The target was the TATA-box-binding protein of Dothideomycetidae.

Target sequence: MRIREPKTTALIFASGKMVVTGAKSEDDVKLASRKYTRVLQKLGFNTKFTEFKTQNIVASCDIKFPVRLEGLANRHHMFSSYESELFPGLIYCMMKPKVVLLIFVSGKLVLTGAKVREELYQAFELIYPVLSDFRKT

Starting nanobody, numbered sequentially along the chain: QVQLQESGGGLVQAGGSLRLSCAVSGITSDNYSVYWYRQAPGKQRELVAIIYPANVALYADSAKGRFTISRDNTKNTVYLQMDNLKPEDTAVYYCNAKLGGNRYWGQGTQVTVSS

Co-folded model of the target and the binder:
């Protein structure tokens, strides 16, 4: 795992795999915080895409179970957009923290829109129980 | 109290461009999504493009490569830039804002593409 001075962020969660993708020239990101380093031990990640001074941090992960997207969208319709004809994933617009999650049937996730890395970790901690409730068996 | 107003429609020749605007008033945060729909005479309304918070954008296949959705949160306005227009793009275009569990509709703007 490689990290550059850039603001790219990588997330790992103990319950699943996370892969973080960044701008093409910055392919790996590792968190500086010791708290977030423990999470990194479980998953690989890289992320970074900010073209200006705005930090728009992107992360991806794999929770390693499939998700019932229609059920999730119905239960959480206030935050969810599931337009399967346009996009195979569910768009989850979390309000606090303000993070947008792309959730795929496969259990792969993309998290974007965070200003700081803590928001990505908080968003994942909040979404993980929700995803578990809609685990596809 | 939430109101959406579309503008920027009109008549354009095939191959031309138009920029639609969706002005959103009555929402104090930028944590809302905007959907552009269109409806041609005798056809069902179809989704064209969506912009979510954090500038995440999705496009219908008919729009990819030709249309670009964007937002200016300082003006609470969402734009649909439509390039290389075709006669089949002729329709009334509607914007729809989603905030939480609520949806708000504009009145629509007519786009007519002549061959």
């Amino acid at each position: 795992m490689r990290i550059r001075e850039p603001k790219t962020t990588a997330l790992i969660f103990a319950s699943g795999k996370m892969v973080v993708t960044g701008a093409k020239s910055e392919d790996d990101v590792k968190l500086a915080s010791r708290k977030y380093t423990r999470v990194l031990q479980k998953l690989g990640f890289n992320t970074k895409f900010t073209e200006f001074k705005t930090q728009n941090i992107v992360a991806s992960c794999d929770i390693k179970f499939p998700v019932r997207l229609e059920g999730l969208a119905n239960r959480h319709h206030m935050f969810s957009s599931y337009e399967s004809e346009l996009f195979p994933g569910l768009i989850y617009c979390m309000m606090k923290p303000k993070v947008v999650l792309l959730i795929f049937v496969s259990g792969k996730l993309v998290l974007t829109g965070a200003k700081v890395r803590e928001e990505l970790y908080q968003a994942f901690e909040l979404i993980y129980p929700v995803l578990s409730d809609f685990r596809k068996t | 109290q939430v109101q959406l107003q579309e503008s920027g429609g009109g008549l354009v020749q095939a191959g031309g461009s138009l920029r639609l605007s969706c002005a959103v008033s009555g929402i104090t945060s930028d944590n809302y999504s905007v959907y552009w729909y269109r409806q041609a005479p005798g056809k069902q309304r179809e989704l064209v493009a969506i912009i979510y918070p954090a500038n995440v954008a999705l496009y219908a296949d008919s729009a990819k490569g030709r249309f670009t959705i964007s937002r200016d949160n300082t003006k609470n306005t969402v734009y649909l830039q439509m390039d290389n227009l075709k006669p089949e793009d002729t329709a009334v275009y509607y914007c729809n804002a989603k905030l939480g569990g609520n949806r708000y509709w504009g009145q629509g703007t007519q786009v007519t593409v002549s061959s």

All structures here were predicted, and every outcome was computed from them rather than measured.

## Step 1: Tyr35 and Ala54

Two binder swaps came together: tyrosine 35 to methionine in CDR1 and alanine 54 to isoleucine in CDR2. Tyr35 had hydrogen-bonded to target Ser81, while Ala54 had grazed target Asn56, Val100 and Gly113. The variant ranked far lower, so the starting design remained the template for further swaps. No reliable binding arrangement emerged. Methionine lacks tyrosine's hydroxyl, but either swap could have been responsible.

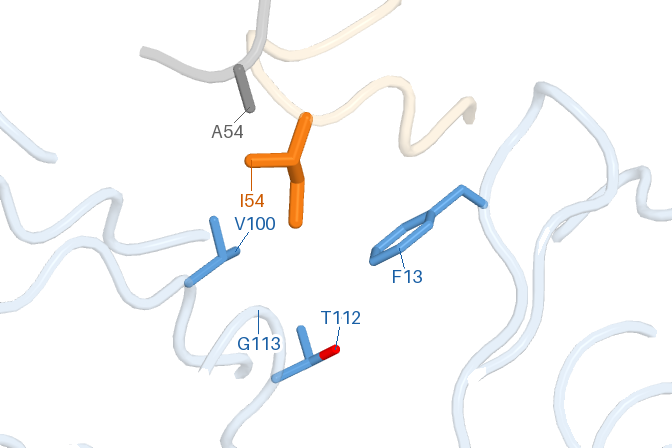
Alanine 54 (gray) to isoleucine (orange), with target Val100, Thr112 and Gly113 (blue). Dashes in these pictures mark polar contacts in a single prediction; the description keeps to bonds found in a majority of the models.

## Step 2: Val56

Swapping valine 56 to isoleucine enlarged a CDR2 residue that had only brushed target Val100 and Thr112. This design ranked higher and became the template. Ile56 rested against both residues, its extra carbon probably closing a small gap.

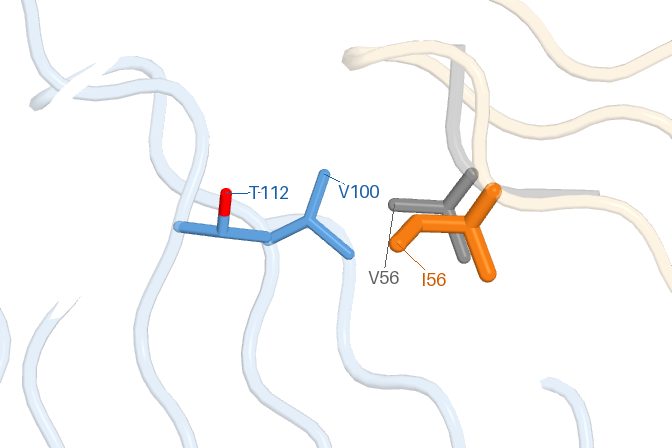
Valine 56 to isoleucine, beside target Val100 and Thr112.

## Step 3: Leu58 and CDR3

This step combined leucine 58 to phenylalanine in CDR2 with lysine 98 to asparagine, leucine 99 to threonine and glycine 100 to threonine in CDR3. Leu58 had lain against target Leu86 and Phe87, and binder Lys98 had hydrogen-bonded to the target backbone at His77 and Ser80. Leu99 had skimmed target Met95, and Gly100 target Met78. A much weaker binder was expected. Its placement was uncertain, leaving the cause unresolved.

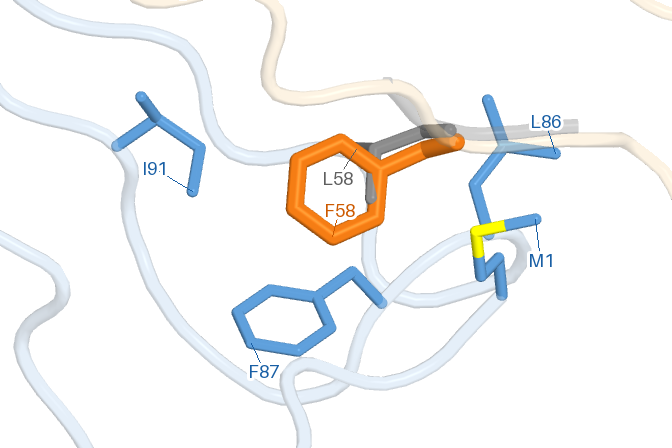
Leucine 58 to phenylalanine, near target Leu86, Phe87 and Ile91.

## Step 4: Asp30

The swap of aspartate 30 to valine altered a CDR1 residue that had formed a salt bridge with target Lys98. The result ranked far lower than the template. Val30 found no lasting partner, suggesting that the negative charge had mattered.

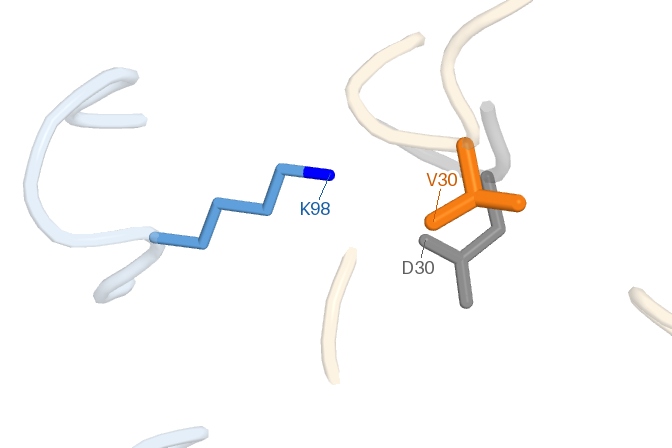
Aspartate 30 to valine, with target Lys98.

## Step 5: Tyr35

Tyrosine 35 to methionine was now tried alone, replacing a hydrogen-bond partner of target Ser81. The variant was expected to be a far weaker binder. Met35 kept no consistent contact, so the lost bond, perhaps along with the ring that positioned it, was the likely cause.

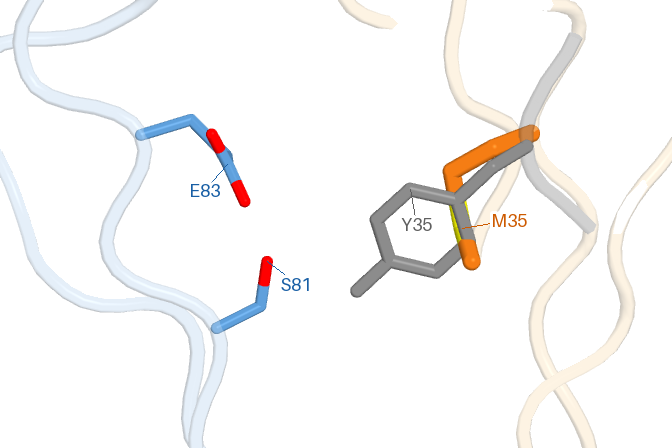
Tyrosine 35 to methionine, near target Ser81 and Glu83.

## Step 6: Gly100

Glycine 100 to leucine added a side chain where CDR3 had only grazed target Met78. The ranking was essentially unchanged, and the template kept glycine. Leu100 did settle against target Met78, Phe79 and Met95, and the contacts did not explain why this brought no gain.

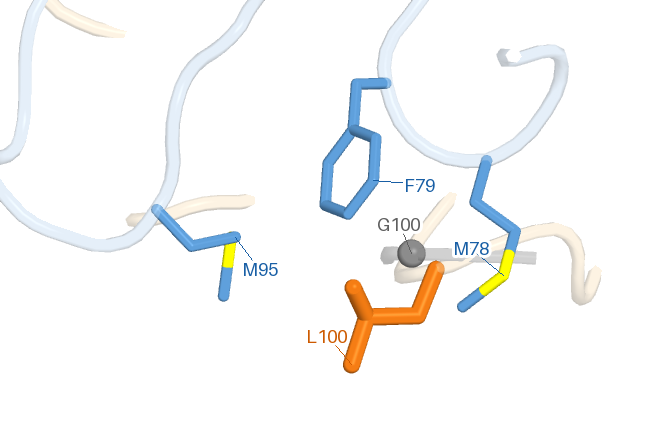
Glycine 100 to leucine, with target Met78, Phe79 and Met95.

## Step 7: Gly100 again

The same residue beside target Met78 underwent another swap, glycine 100 to proline. This version ranked lower. Pro100 contacted target Phe79 and Met95. Since leucine had been tolerated, proline's restricted backbone was a likelier problem than added bulk.

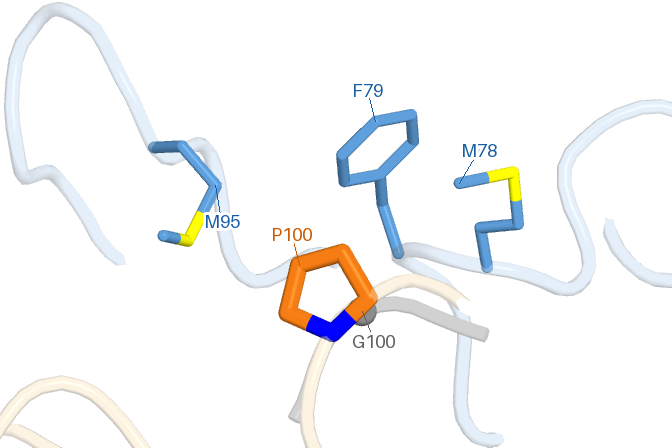
Glycine 100 to proline, with target Met78, Phe79 and Met95.

## Step 8: Binder Lys98

Lysine 98 to arginine preserved the positive charge that had met the target backbone at His77 and Ser80. The prediction was for a weaker binder. Arg98 kept those hydrogen bonds, but binder Tyr52 lost its packing against target Cys93. The broader arginine head may have nudged the neighbouring interface.

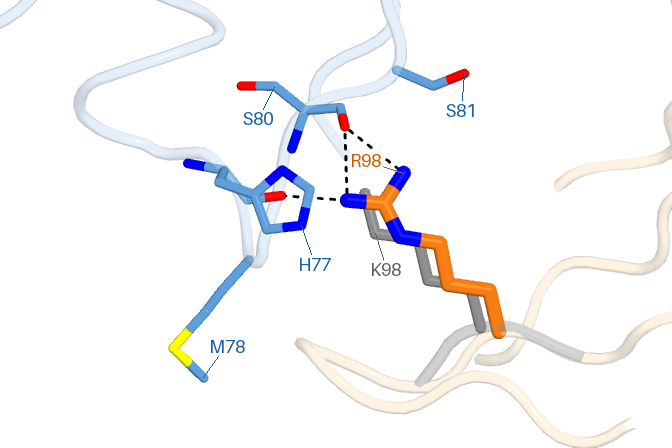
Binder lysine 98 to arginine, near target His77 and Ser80.

## Step 9: Across CDR2

CDR2 received isoleucine 50 to arginine, alanine 54 to methionine, leucine 58 to serine and tyrosine 59 to leucine. Ile50 and Leu58 had pressed on target Leu86, with Leu58 also reaching target Phe87. Tyr59 had brushed target Leu86, and Ala54 target Val100, Thr112 and Gly113. The combination ranked far lower. It could not be placed reliably, plausibly because charged and polar side chains suited the hydrophobic Leu86 patch poorly.

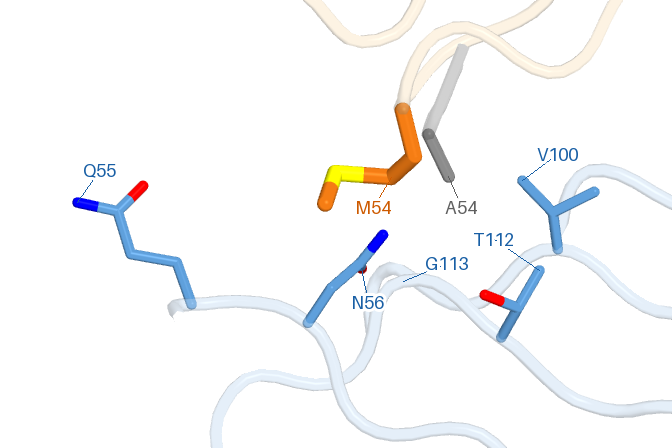
Alanine 54 to methionine, overlaid on the template's pose near target Val100, Thr112 and Gly113.

## Step 10: All three CDRs

The swaps were aspartate 30 to proline, tyrosine 52 to histidine, proline 53 to aspartate and glycine 101 to proline. Asp30 had paired with target Lys98. In CDR2, Tyr52 had hydrogen-bonded to target Ser81 and lain across it, Ile91 and Cys93, while Pro53 also met target Cys93. Gly101 had skimmed target Met78. Much weaker binding was expected. No dependable complex emerged, and lost contacts could not be separated from the backbone effects of adding and removing prolines.

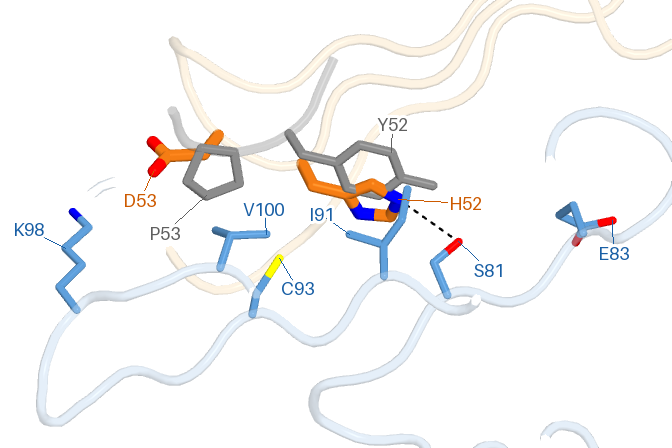
Tyrosine 52 to histidine and proline 53 to aspartate, near target Ser81, Ile91 and Cys93.

## Step 11: Tyr52

Tyrosine 52 to asparagine replaced the ring spanning target Ser81, Ile91 and Cys93. This swap alone ranked far lower, and the binder's position became uncertain. Asparagine can form hydrogen bonds, but probably lacked tyrosine's reach and broad packing surface.

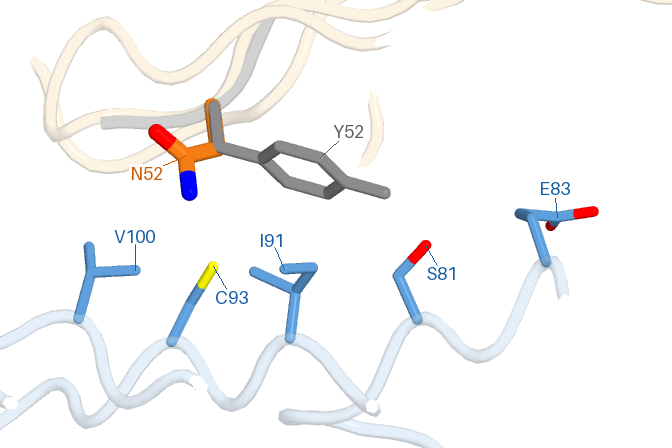
Tyrosine 52 to asparagine, overlaid on the template's pose near target Ser81, Ile91 and Cys93.

## Step 12: Asn31 and Ala54

Asparagine 31 to aspartate in CDR1 accompanied alanine 54 to leucine. Asn31 had leaned on target Lys98, and Ala54 had scarcely reached target Val100, Thr112 and Gly113. The design was expected to be a stronger binder, and both swaps entered the template.

Asp31 formed a salt bridge with target Lys98, while Leu54 nestled against target Lys98, Val99, Val100 and Gly113. Binder Ile50 also gained contact with target Glu83. Charge pairing and fuller packing may both have helped, but neither swap was tested alone.

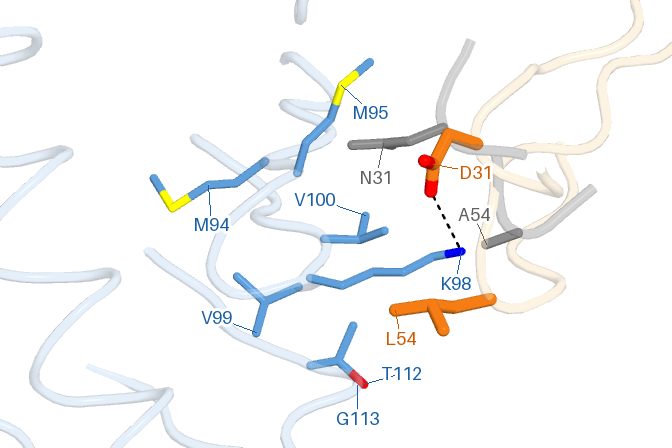
Alanine 54 to leucine and asparagine 31 to aspartate, with target Lys98, Val99, Val100 and Gly113.

## Step 13: Tyr52 and Tyr59

Tyrosine 52 to tryptophan came with tyrosine 59 to histidine. Tyr52 had engaged target Ser81, Ile91 and Cys93, whereas Tyr59 had only grazed target Leu86. The pair ranked far lower than the new template, without a trustworthy binding arrangement. Tryptophan is bulkier and has no hydroxyl, so it may have fitted poorly, though His59 could have contributed.

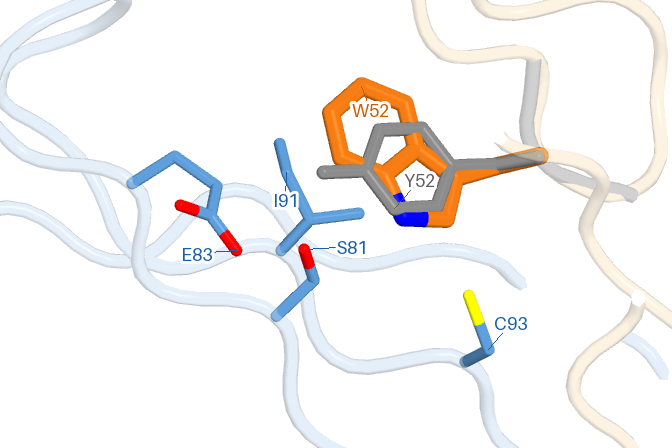
Tyrosine 52 to tryptophan, near target Ser81, Ile91 and Cys93.

## Step 14: Leu54 and Tyr59

This step paired leucine 54 to serine with tyrosine 59 to asparagine. Leu54 had covered target Lys98, Val99, Val100 and Gly113, and Tyr59 had brushed target Leu86. A far weaker binder was predicted. Ser54 retained only target Val100, while Asn59 still brushed target Leu86. Lost packing at position 54 was the more visible explanation, although it was not isolated.

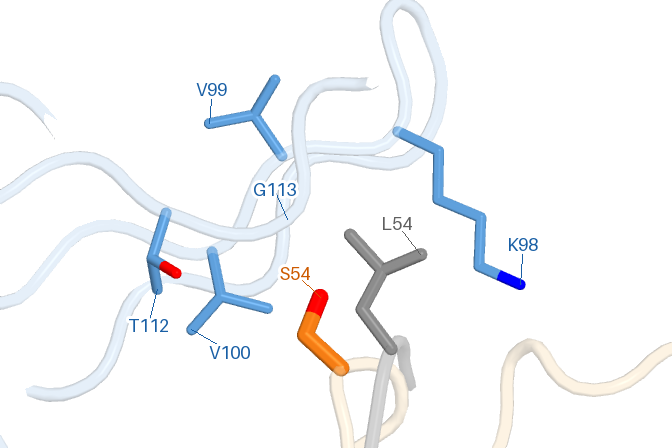
Leucine 54 to serine, with target Lys98, Val99, Val100 and Gly113.

## Step 15: CDR2 and CDR3

The swaps were isoleucine 56 to valine, leucine 58 to valine, glycine 100 to leucine and glycine 101 to serine. Ile56 had rested on target Val100, and Leu58 on target Leu86 and Phe87. Both glycines had skimmed target His77 and Met78, with Gly100 also near target Met95. The design ranked higher, and all four swaps passed into the template.

The binder shifted on the target. Both valines kept their predecessors' partners, and Ser101 remained in light contact. Leu100 lay against target Met78, Phe79 and Met95, and binder Asp31 gained contact with that last methionine. Leu100 alone had made no difference, and valine 56 had earlier ranked below isoleucine, so the gain may have depended on the other swaps or the shifted fit.

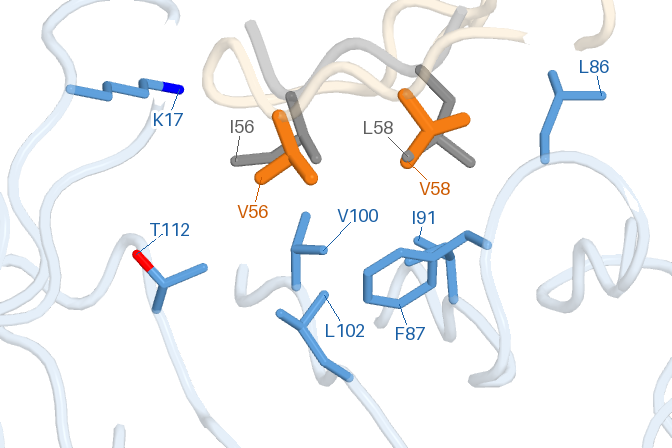
Leucine 58 to valine and isoleucine 56 to valine, with target Leu86, Phe87 and Val100.

## Step 16: Asp31 and Ser33

CDR1 received aspartate 31 to phenylalanine and serine 33 to leucine. Asp31 had paired with target Lys98 and touched target Met95, while Ser33 had grazed target Cys93. The variant ranked far lower.

Phe31 spread over target Cys93, Met94, Met95 and Lys98, and Leu33 just reached target Ser81 and Cys93. The binder moved, costing Leu54 its packing with target Lys98 and Leu100 its packing with target Met95. The new contacts apparently could not repay these losses and the missing salt bridge.

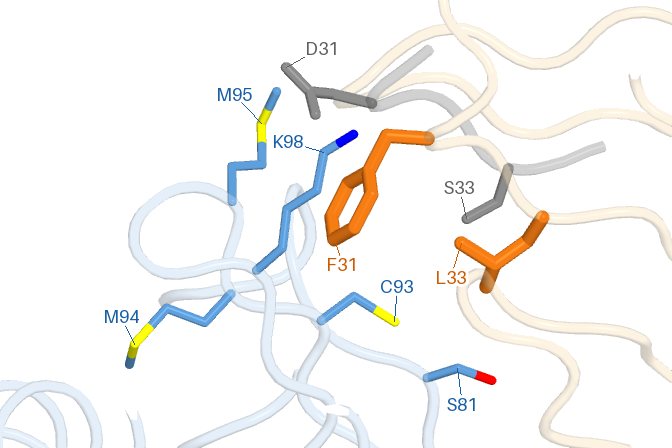
Aspartate 31 to phenylalanine and serine 33 to leucine, near target Cys93, Met95 and Lys98.

## Step 17: Binder positions 56, 58, 98 and 100

Valine 56 to alanine and valine 58 to glycine joined lysine 98 to histidine and leucine 100 to isoleucine. The valines had covered target Val100, Leu86 and Phe87. Binder Lys98 had bonded to the target backbone at His77 and Ser80, and Leu100 had met target Met78, Phe79 and Met95. The result was expected to be a much weaker binder. It had no reliable placement, perhaps reflecting both reduced packing and histidine's shorter reach.

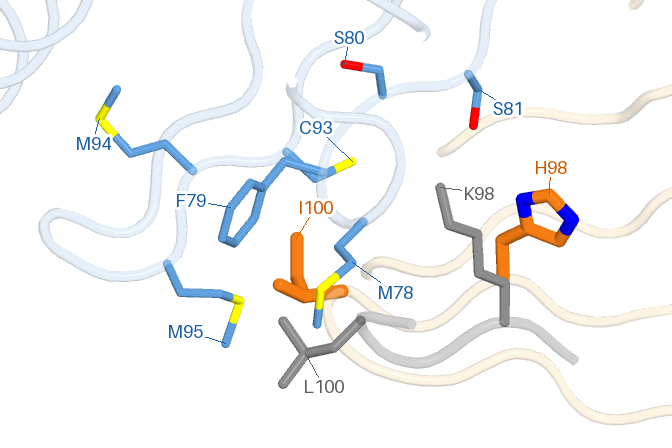
Leucine 100 to isoleucine and lysine 98 to histidine, near target Met78, Phe79, Ser80 and Met95.

## What the predictions favored

The best design was the template from step 15, which ranked far higher than the start and had a confidently predicted interface. It differed from the start by Asp31, Leu54, Val58, Leu100 and Ser101.

Final sequence: QVQLQESGGGLVQAGGSLRLSCAVSGITSDDYSVYWYRQAPGKQRELVAIIYPLNVAVYADSAKGRFTISRDNTKNTVYLQMDNLKPEDTAVYYCNAKLLSNRYWGQGTQVTVSS

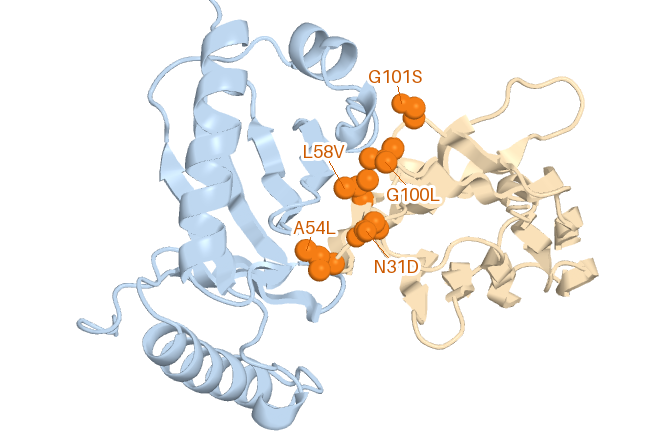
The final complex, with the target pale blue, the binder pale orange and side chains that differ from the start as orange spheres.

The predictions favored a specific set of polar contacts. Binder Asp30 and Asp31 supplied negative charge to target Lys98. Binder Tyr35 and Tyr52 hydrogen-bonded to target Ser81, with the Tyr52 ring also covering target Ile91 and Cys93. At binder position 98, which met the target backbone, lysine was preferred even to arginine.

Around these, the favored design placed aliphatic side chains on hydrophobic patches. Framework Leu47 and Ala60 joined Ile50 and Val58 around target Leu86, Leu54 and Val56 met target Val100, and Leu100 covered target Met78, Phe79 and Met95, although it had brought no gain alone.

The predictions argued against removing the charge at binder position 30, replacing either hydrogen-bonding tyrosine or putting proline at 100. Combinations that put tiny or polar residues on the hydrophobic patches also fared poorly. Extra contact was most promising where the existing salt bridges and hydrogen bonds survived.